Designing a minibinder against ActI

The target is ActI, a putative transcriptional activator from Gammaproteobacteria; the sequence used may be just one domain of it.

Target: MKRLPPLPALHTFLITAQCCNFTRAGEQLHITQGAVSRQIAGLEEHLGYALFHRQARGLSLTEQGQALYPRIEQVFDLIGEGSSTPASAARRCKSKPRPACCAGCCPN

Starting binder, a helical protein of 83 residues: SLMDRIIEAAKIIKKAGLSAPEARDLRETALTIIVAYEIGDKELTKKYGQKLFDIAEKNRGKLSKKDLKKLEEIRKDFEKEFN

The target's site is largely hydrophobic. It joins an N-terminal stretch (R3, L4, P5, L7, L10), a patch around H46, L47 and Y49, and a helix running from L68 to I79. The binder meets it mainly with helices 1 and 2. All structures and outcomes here are model predictions, plausible but untested by experiment. Mutations always refer to the binder, and each design is built on the running best and compared with it.

Design 1. Swapped into the starting binder, R24Y, A30L and I39S are predicted to boost binding. Binder Y24 gains a hydrogen bond to target E81, where arginine had no stable partner. Binder L30 lies against target V75 as alanine did, while the smaller S39 keeps target L47 but loses H46. The new bond may help, though no mutation is tested alone. All three are carried forward.

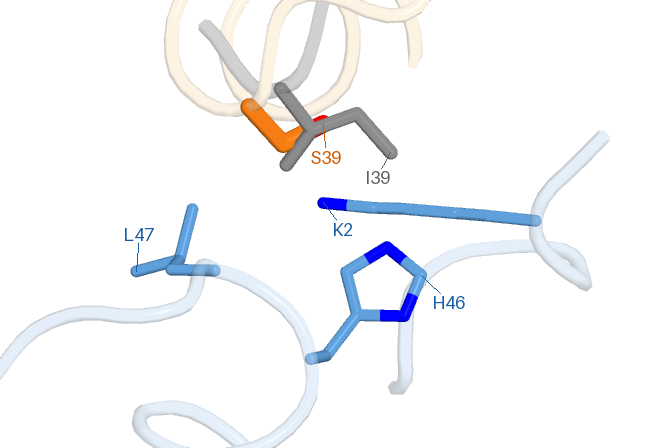
I39S beside target H46 and L47, with the old side chain gray, the new one orange and target residues blue. Each close-up shows one of several predicted models, with close polar atoms joined by dashes; the text counts only contacts that most of the models share.

Design 2. For the binder carrying K11I, L31M and S39H, predicted association is strongly disfavored relative to the running best. Binder I11 and M31 keep their predecessors' partners, and H39 trades target L47 for H46, hydrogen-bonding to its backbone. These modest shifts do not explain so large a drop.

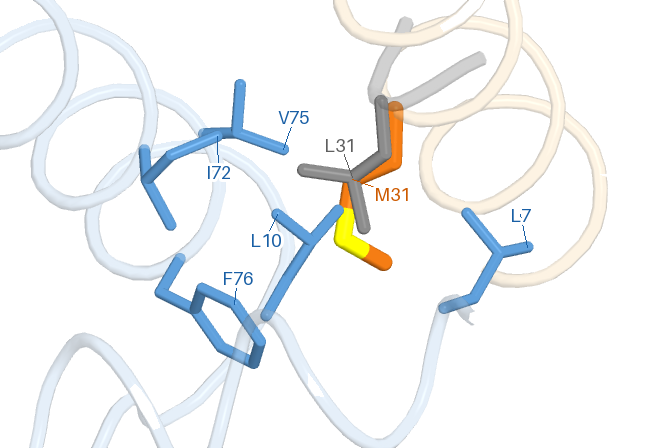
L31M among target L7, L10, I72, V75 and F76.

Design 3. Provided D4P, R27V and S39I are present, the binder's hold is expected to tighten. Binder P4 gives up a salt bridge to target R71. V27 contacts target V75, L78 and I79, losing arginine's contact with F76 and its hydrogen bond to the I79 backbone. Restored I39 reaches target H46 again, and binder Y24 settles against target I79. Better hydrophobic packing plausibly outweighs the lost polar bonds. This becomes the running best.

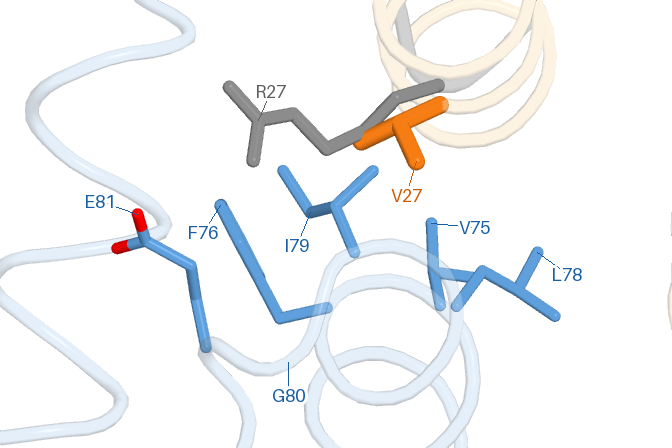
R27V near target V75, F76, L78 and I79.

Design 4. In the A23I variant, predicted recognition of the target is essentially intact. Isoleucine rests on target I79, which alanine only grazes, but the extra contact brings no evident gain. The running best keeps A23.

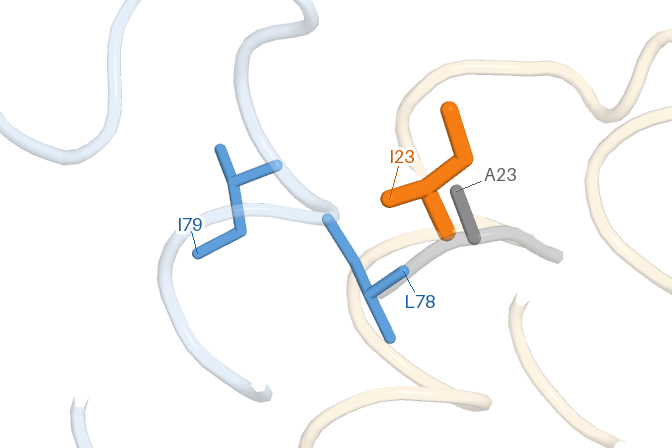
A23I beside target L78 and I79.

Design 5. With L26F, V27T and L31K in place, the modelled binder falls far short of the running best. Binder F26 only skims the target, and T27 keeps target I79 but loses V75 and L78. K31 loses target I72 and V75 while remaining among L7, L10 and F76. Burying a charge in such oily surroundings is a likely cost.

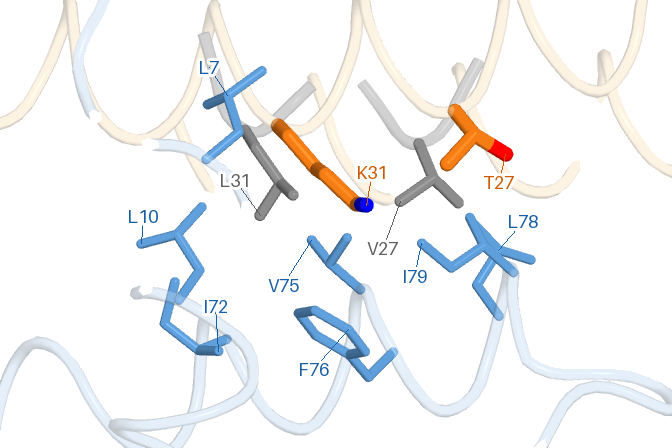
L31K and V27T near target L7, L10, I72, V75, F76 and I79.

Design 6. Swapped into the running best, A20S, V27Q and K62R impair predicted binding. Binder S20 hardly reaches the target, and position 62 stays out of contact. Q27 gains target F76 but leaves V75 and L78, and binder Y24 loses target I79. A polar amide may suit this patch less well than valine.

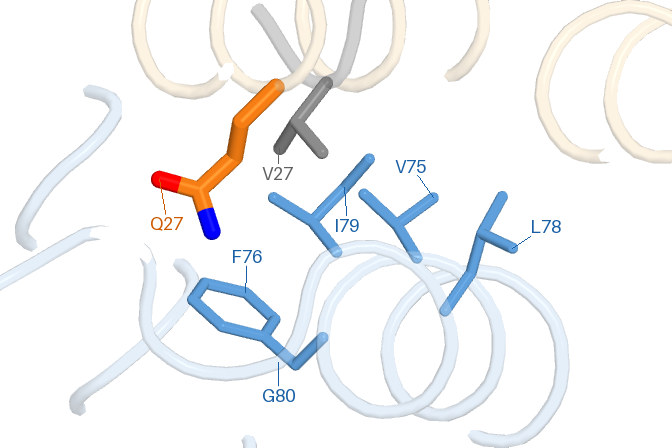
V27Q near target V75, F76, L78 and I79.

Design 7. For the binder carrying E38W, computed association is heavily disfavored. The glutamate hydrogen-bonds to target Y49, forms a salt bridge with R71 and contacts L47. Tryptophan loses these interactions, lying instead against target Y49, Q64, A67 and L68. This lone mutation suggests that bulk cannot replace a well-placed carboxylate here.

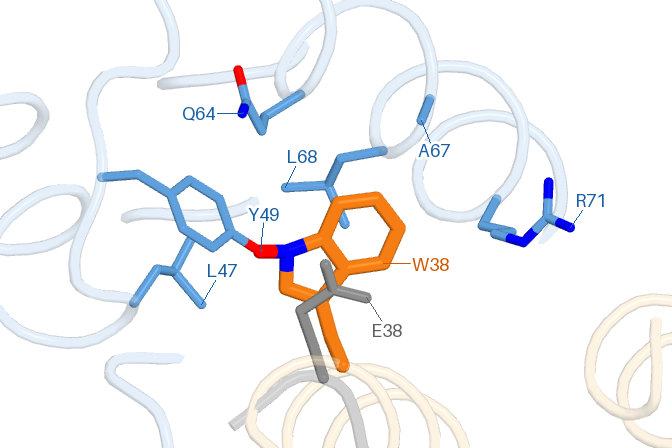
E38W among target L47, Y49, Q64, A67, L68 and R71.

Design 8. Provided A23F, L30M and T32Y are present, the binder's hold is expected to loosen sharply. Binder F23 reaches target L78 and I79, M30 stays on V75, and Y32 shifts from P5 to L4 and L7. Meanwhile binder Y24 loses target I79 and binder V27 loses target V75, so the larger side chains may be displacing their neighbors.

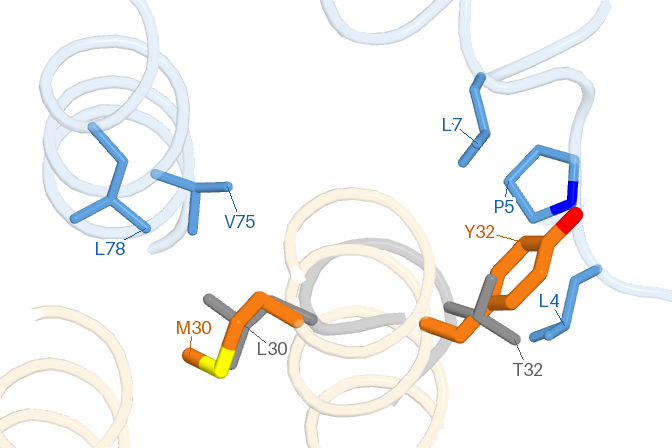
T32Y and L30M near target L4, P5, L7 and V75.

Design 9. In the L30A, V35E and L44I variant, predicted recognition is far poorer. The model cannot place the binder reliably, so the new contacts are unknown. Previously, binder L30 met target V75, V35 met P5 and L10, and L44 met L4. A charge at the hydrophobic seat of V35 is a reasonable suspect.

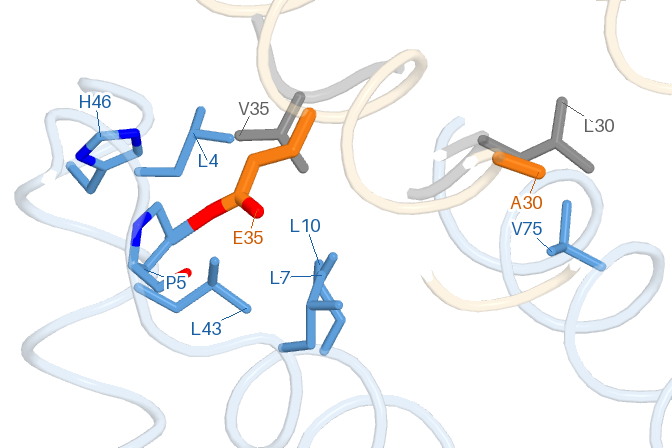
V35E and L30A near target P5, L10 and V75.

Design 10. With M3E, L31K and L44G in place, the binder is predicted to underperform badly, and no dependable binding position emerges. Binder M3 only brushed target R71, but L31 was nestled among target L7, L10, I72, V75 and F76. Lysine probably fits poorly there, and glycine removes the side chain that covered target L4.

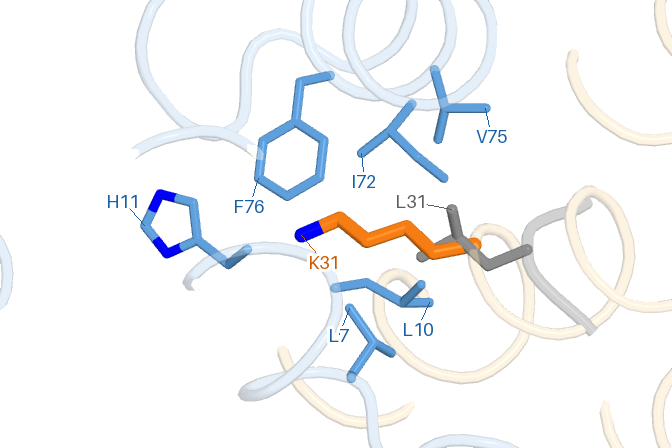
L31K among target L7, L10, I72, V75 and F76.

Design 11. Swapped into the running best, A23G impairs predicted binding. Like alanine, glycine scarcely meets target I79, but neighboring binder Y24 now loses that residue. Since isoleucine is tolerated here, glycine's tendency to loosen a helix may be the problem.

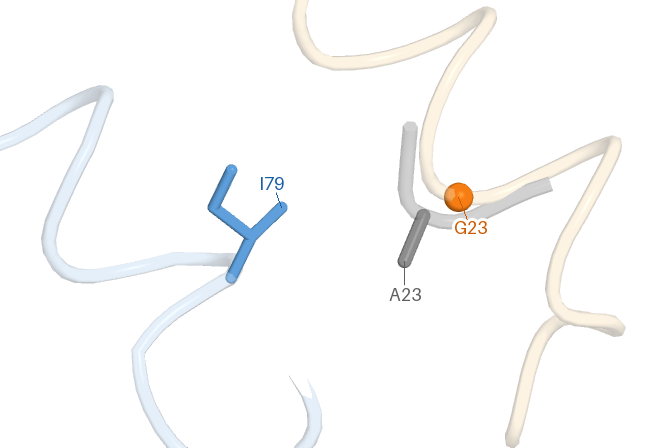
A23G beside target I79.

Design 12. For the binder carrying L30F, L31K and I39L, predicted association is strongly disfavored, and its placement is uncertain. Lysine again replaces the buried binder L31, while phenylalanine may crowd target V75. The effect of leucine at position 39, formerly against target H46 and L47, cannot be separated out.

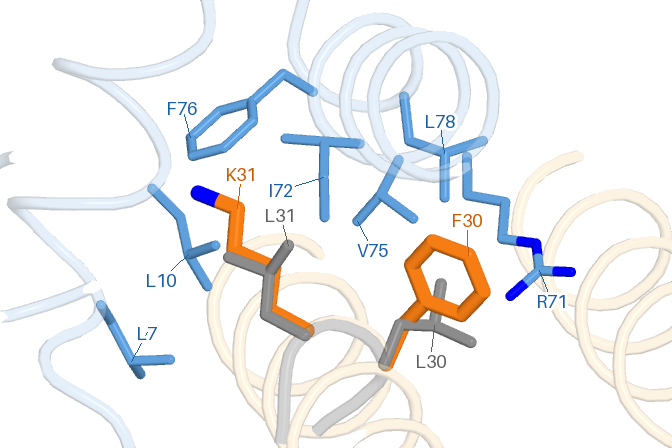
L31K and L30F laid onto the earlier design's pose, near target L7, L10, V75 and F76.

Design 13. Provided I7N, L31Q and E43F are present, the binder's hold is expected to loosen greatly, with no trustworthy arrangement found. Binder I7 lay against target R71 and Q74, while E43 had no stable partner. The loss suggests that even an uncharged polar group suits position 31 poorly, though the other mutations may contribute.

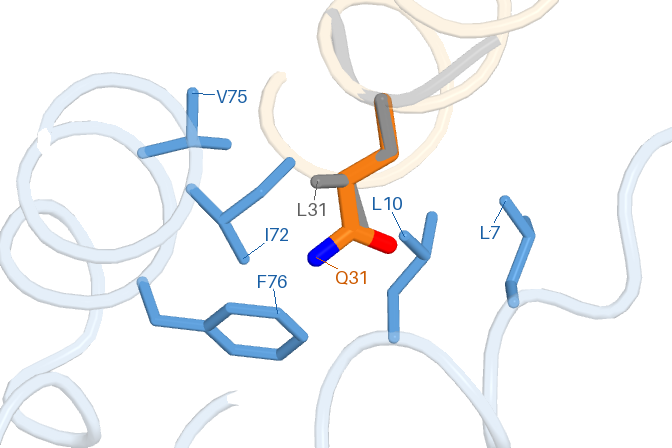
L31Q laid onto the earlier design's pose, among target L7, L10, I72, V75 and F76.

Design 14. In the A10L, K11R and A23V variant, predicted recognition is much poorer. Binder L10 gains contact with target L78, but R11 lacks lysine's hydrogen bond to target Q74, and V23 falls out of contact. The lost bond may matter, as may crowding by the new leucine.

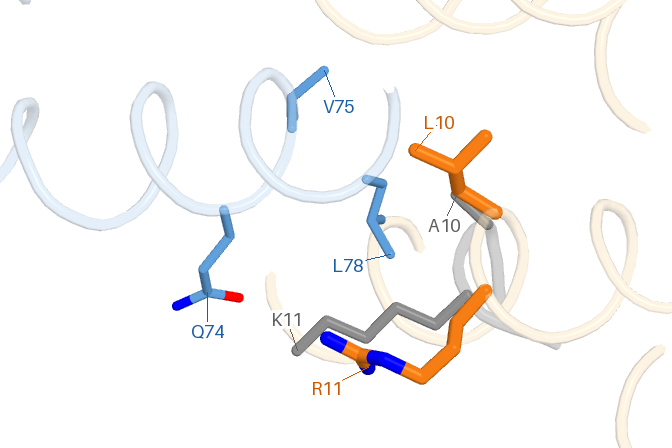
K11R and A10L near target Q74, V75 and L78.

Design 15. With L30A in place, the modelled binder appears to outbind the running best. Alanine still touches target V75, and binder K11 adds packing against target Q74. A small side chain may let the helices sit together more comfortably. This result suggests that design 1 improves despite A30L, and that design 9 suffers from V35E, L44I or both. A30 is carried forward.

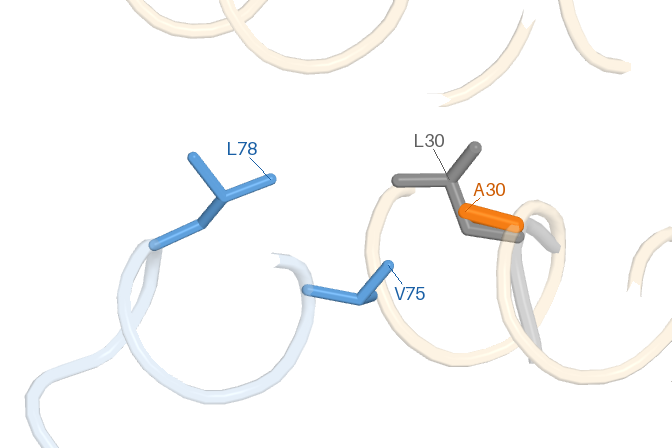
L30A beside target V75 and L78.

Design 16. Swapped into the running best, M3E, K11T and E28F severely impair predicted binding. Binder E3 gains a salt bridge to target R71, and F28 keeps target L7. However, the short T11 loses target Q74, and binder I34 loses target R71. As in design 14, losing lysine's hydrogen bond is a possible cause.

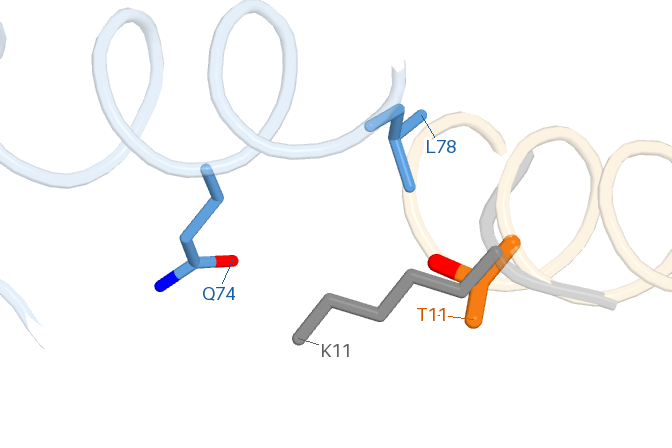
K11T near target Q74 and L78.

Design 17. For the binder carrying K70E, predicted association is on par with the running best. This helix 4 position has no lasting target contact with either charge, which likely explains the indifference. K70 stays.

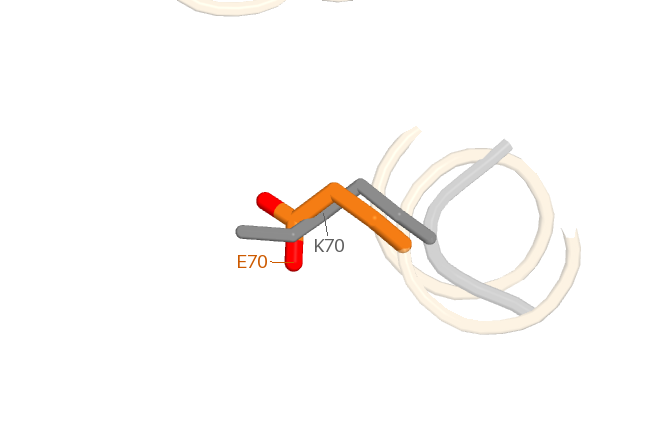
K70E, with no target residue close enough to draw.

Design 18. Provided T32I is present, the binder's grip is expected to hold about steady. Isoleucine keeps threonine's contact with target P5 and adds L4 and L7. As at position 23, more contact need not mean a better design. T32 stays.

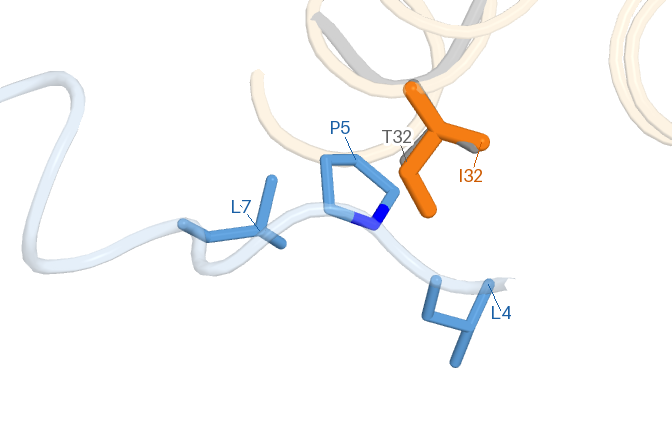
T32I near target L4, P5 and L7.

Design 19. In the I7Y, K14F and A23I variant, predicted recognition is far poorer. Binder Y7 moves from target R71 toward V75, and F14 loses lysine's hydrogen bond to the target L78 backbone. Binder K11 also loses target Q74. A23I alone was neutral on an earlier running best, which points toward the aromatic mutations in helix 1.

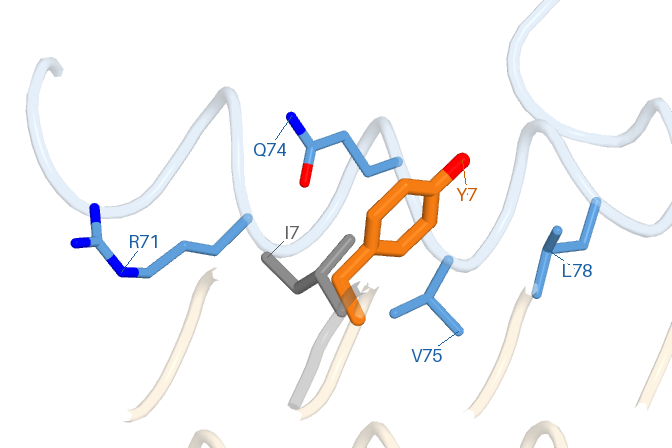
I7Y near target R71, Q74, V75 and L78.

The best overall is design 15, predicted to bind far better than the start, with a confidently modelled interface. Its net mutations are D4P, R24Y and R27V.

Final binder: SLMPRIIEAAKIIKKAGLSAPEAYDLVETALTIIVAYEIGDKELTKKYGQKLFDIAEKNRGKLSKKDLKKLEEIRKDFEKEFN

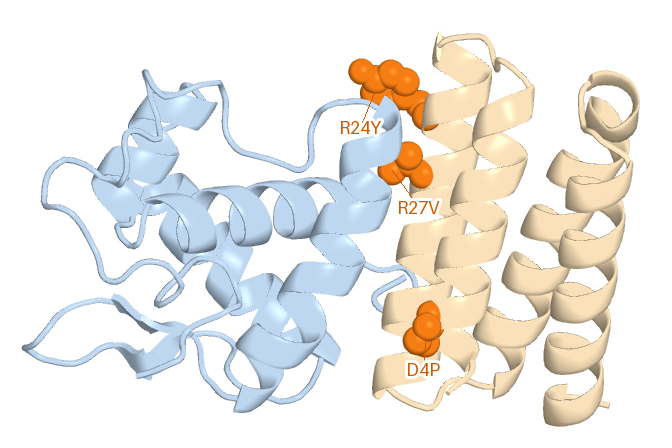
The final complex, with the target pale blue, the binder pale orange and side chains that differ from the start as orange spheres.

The predictions favor a hydrophobic center on binder helix 2. L31 sits among target L7, L10, I72, V75 and F76, V35 meets P5 and L10, and V27 and Y24 cover the region around V75 and I79. Position 30, facing target V75, does better with alanine than leucine. Binder I39 on target L47, and L44 and Y48 on target L4, extend the nonpolar surface.

Around this center, they favor specific polar partners: binder E38 for target Y49, K11 for Q74 and K14 for the L78 backbone. Binder D41 and E43 also form salt bridges with target R3 in the final model.

The clearest things to avoid are tryptophan at binder position 38 and glycine at 23. Evidence from combined mutations also argues against polar or charged residues at 31 and 35, replacing K11, and aromatics at 7 and 14. Added hydrophobic contact at 23 or 32 brings no predicted gain on its own.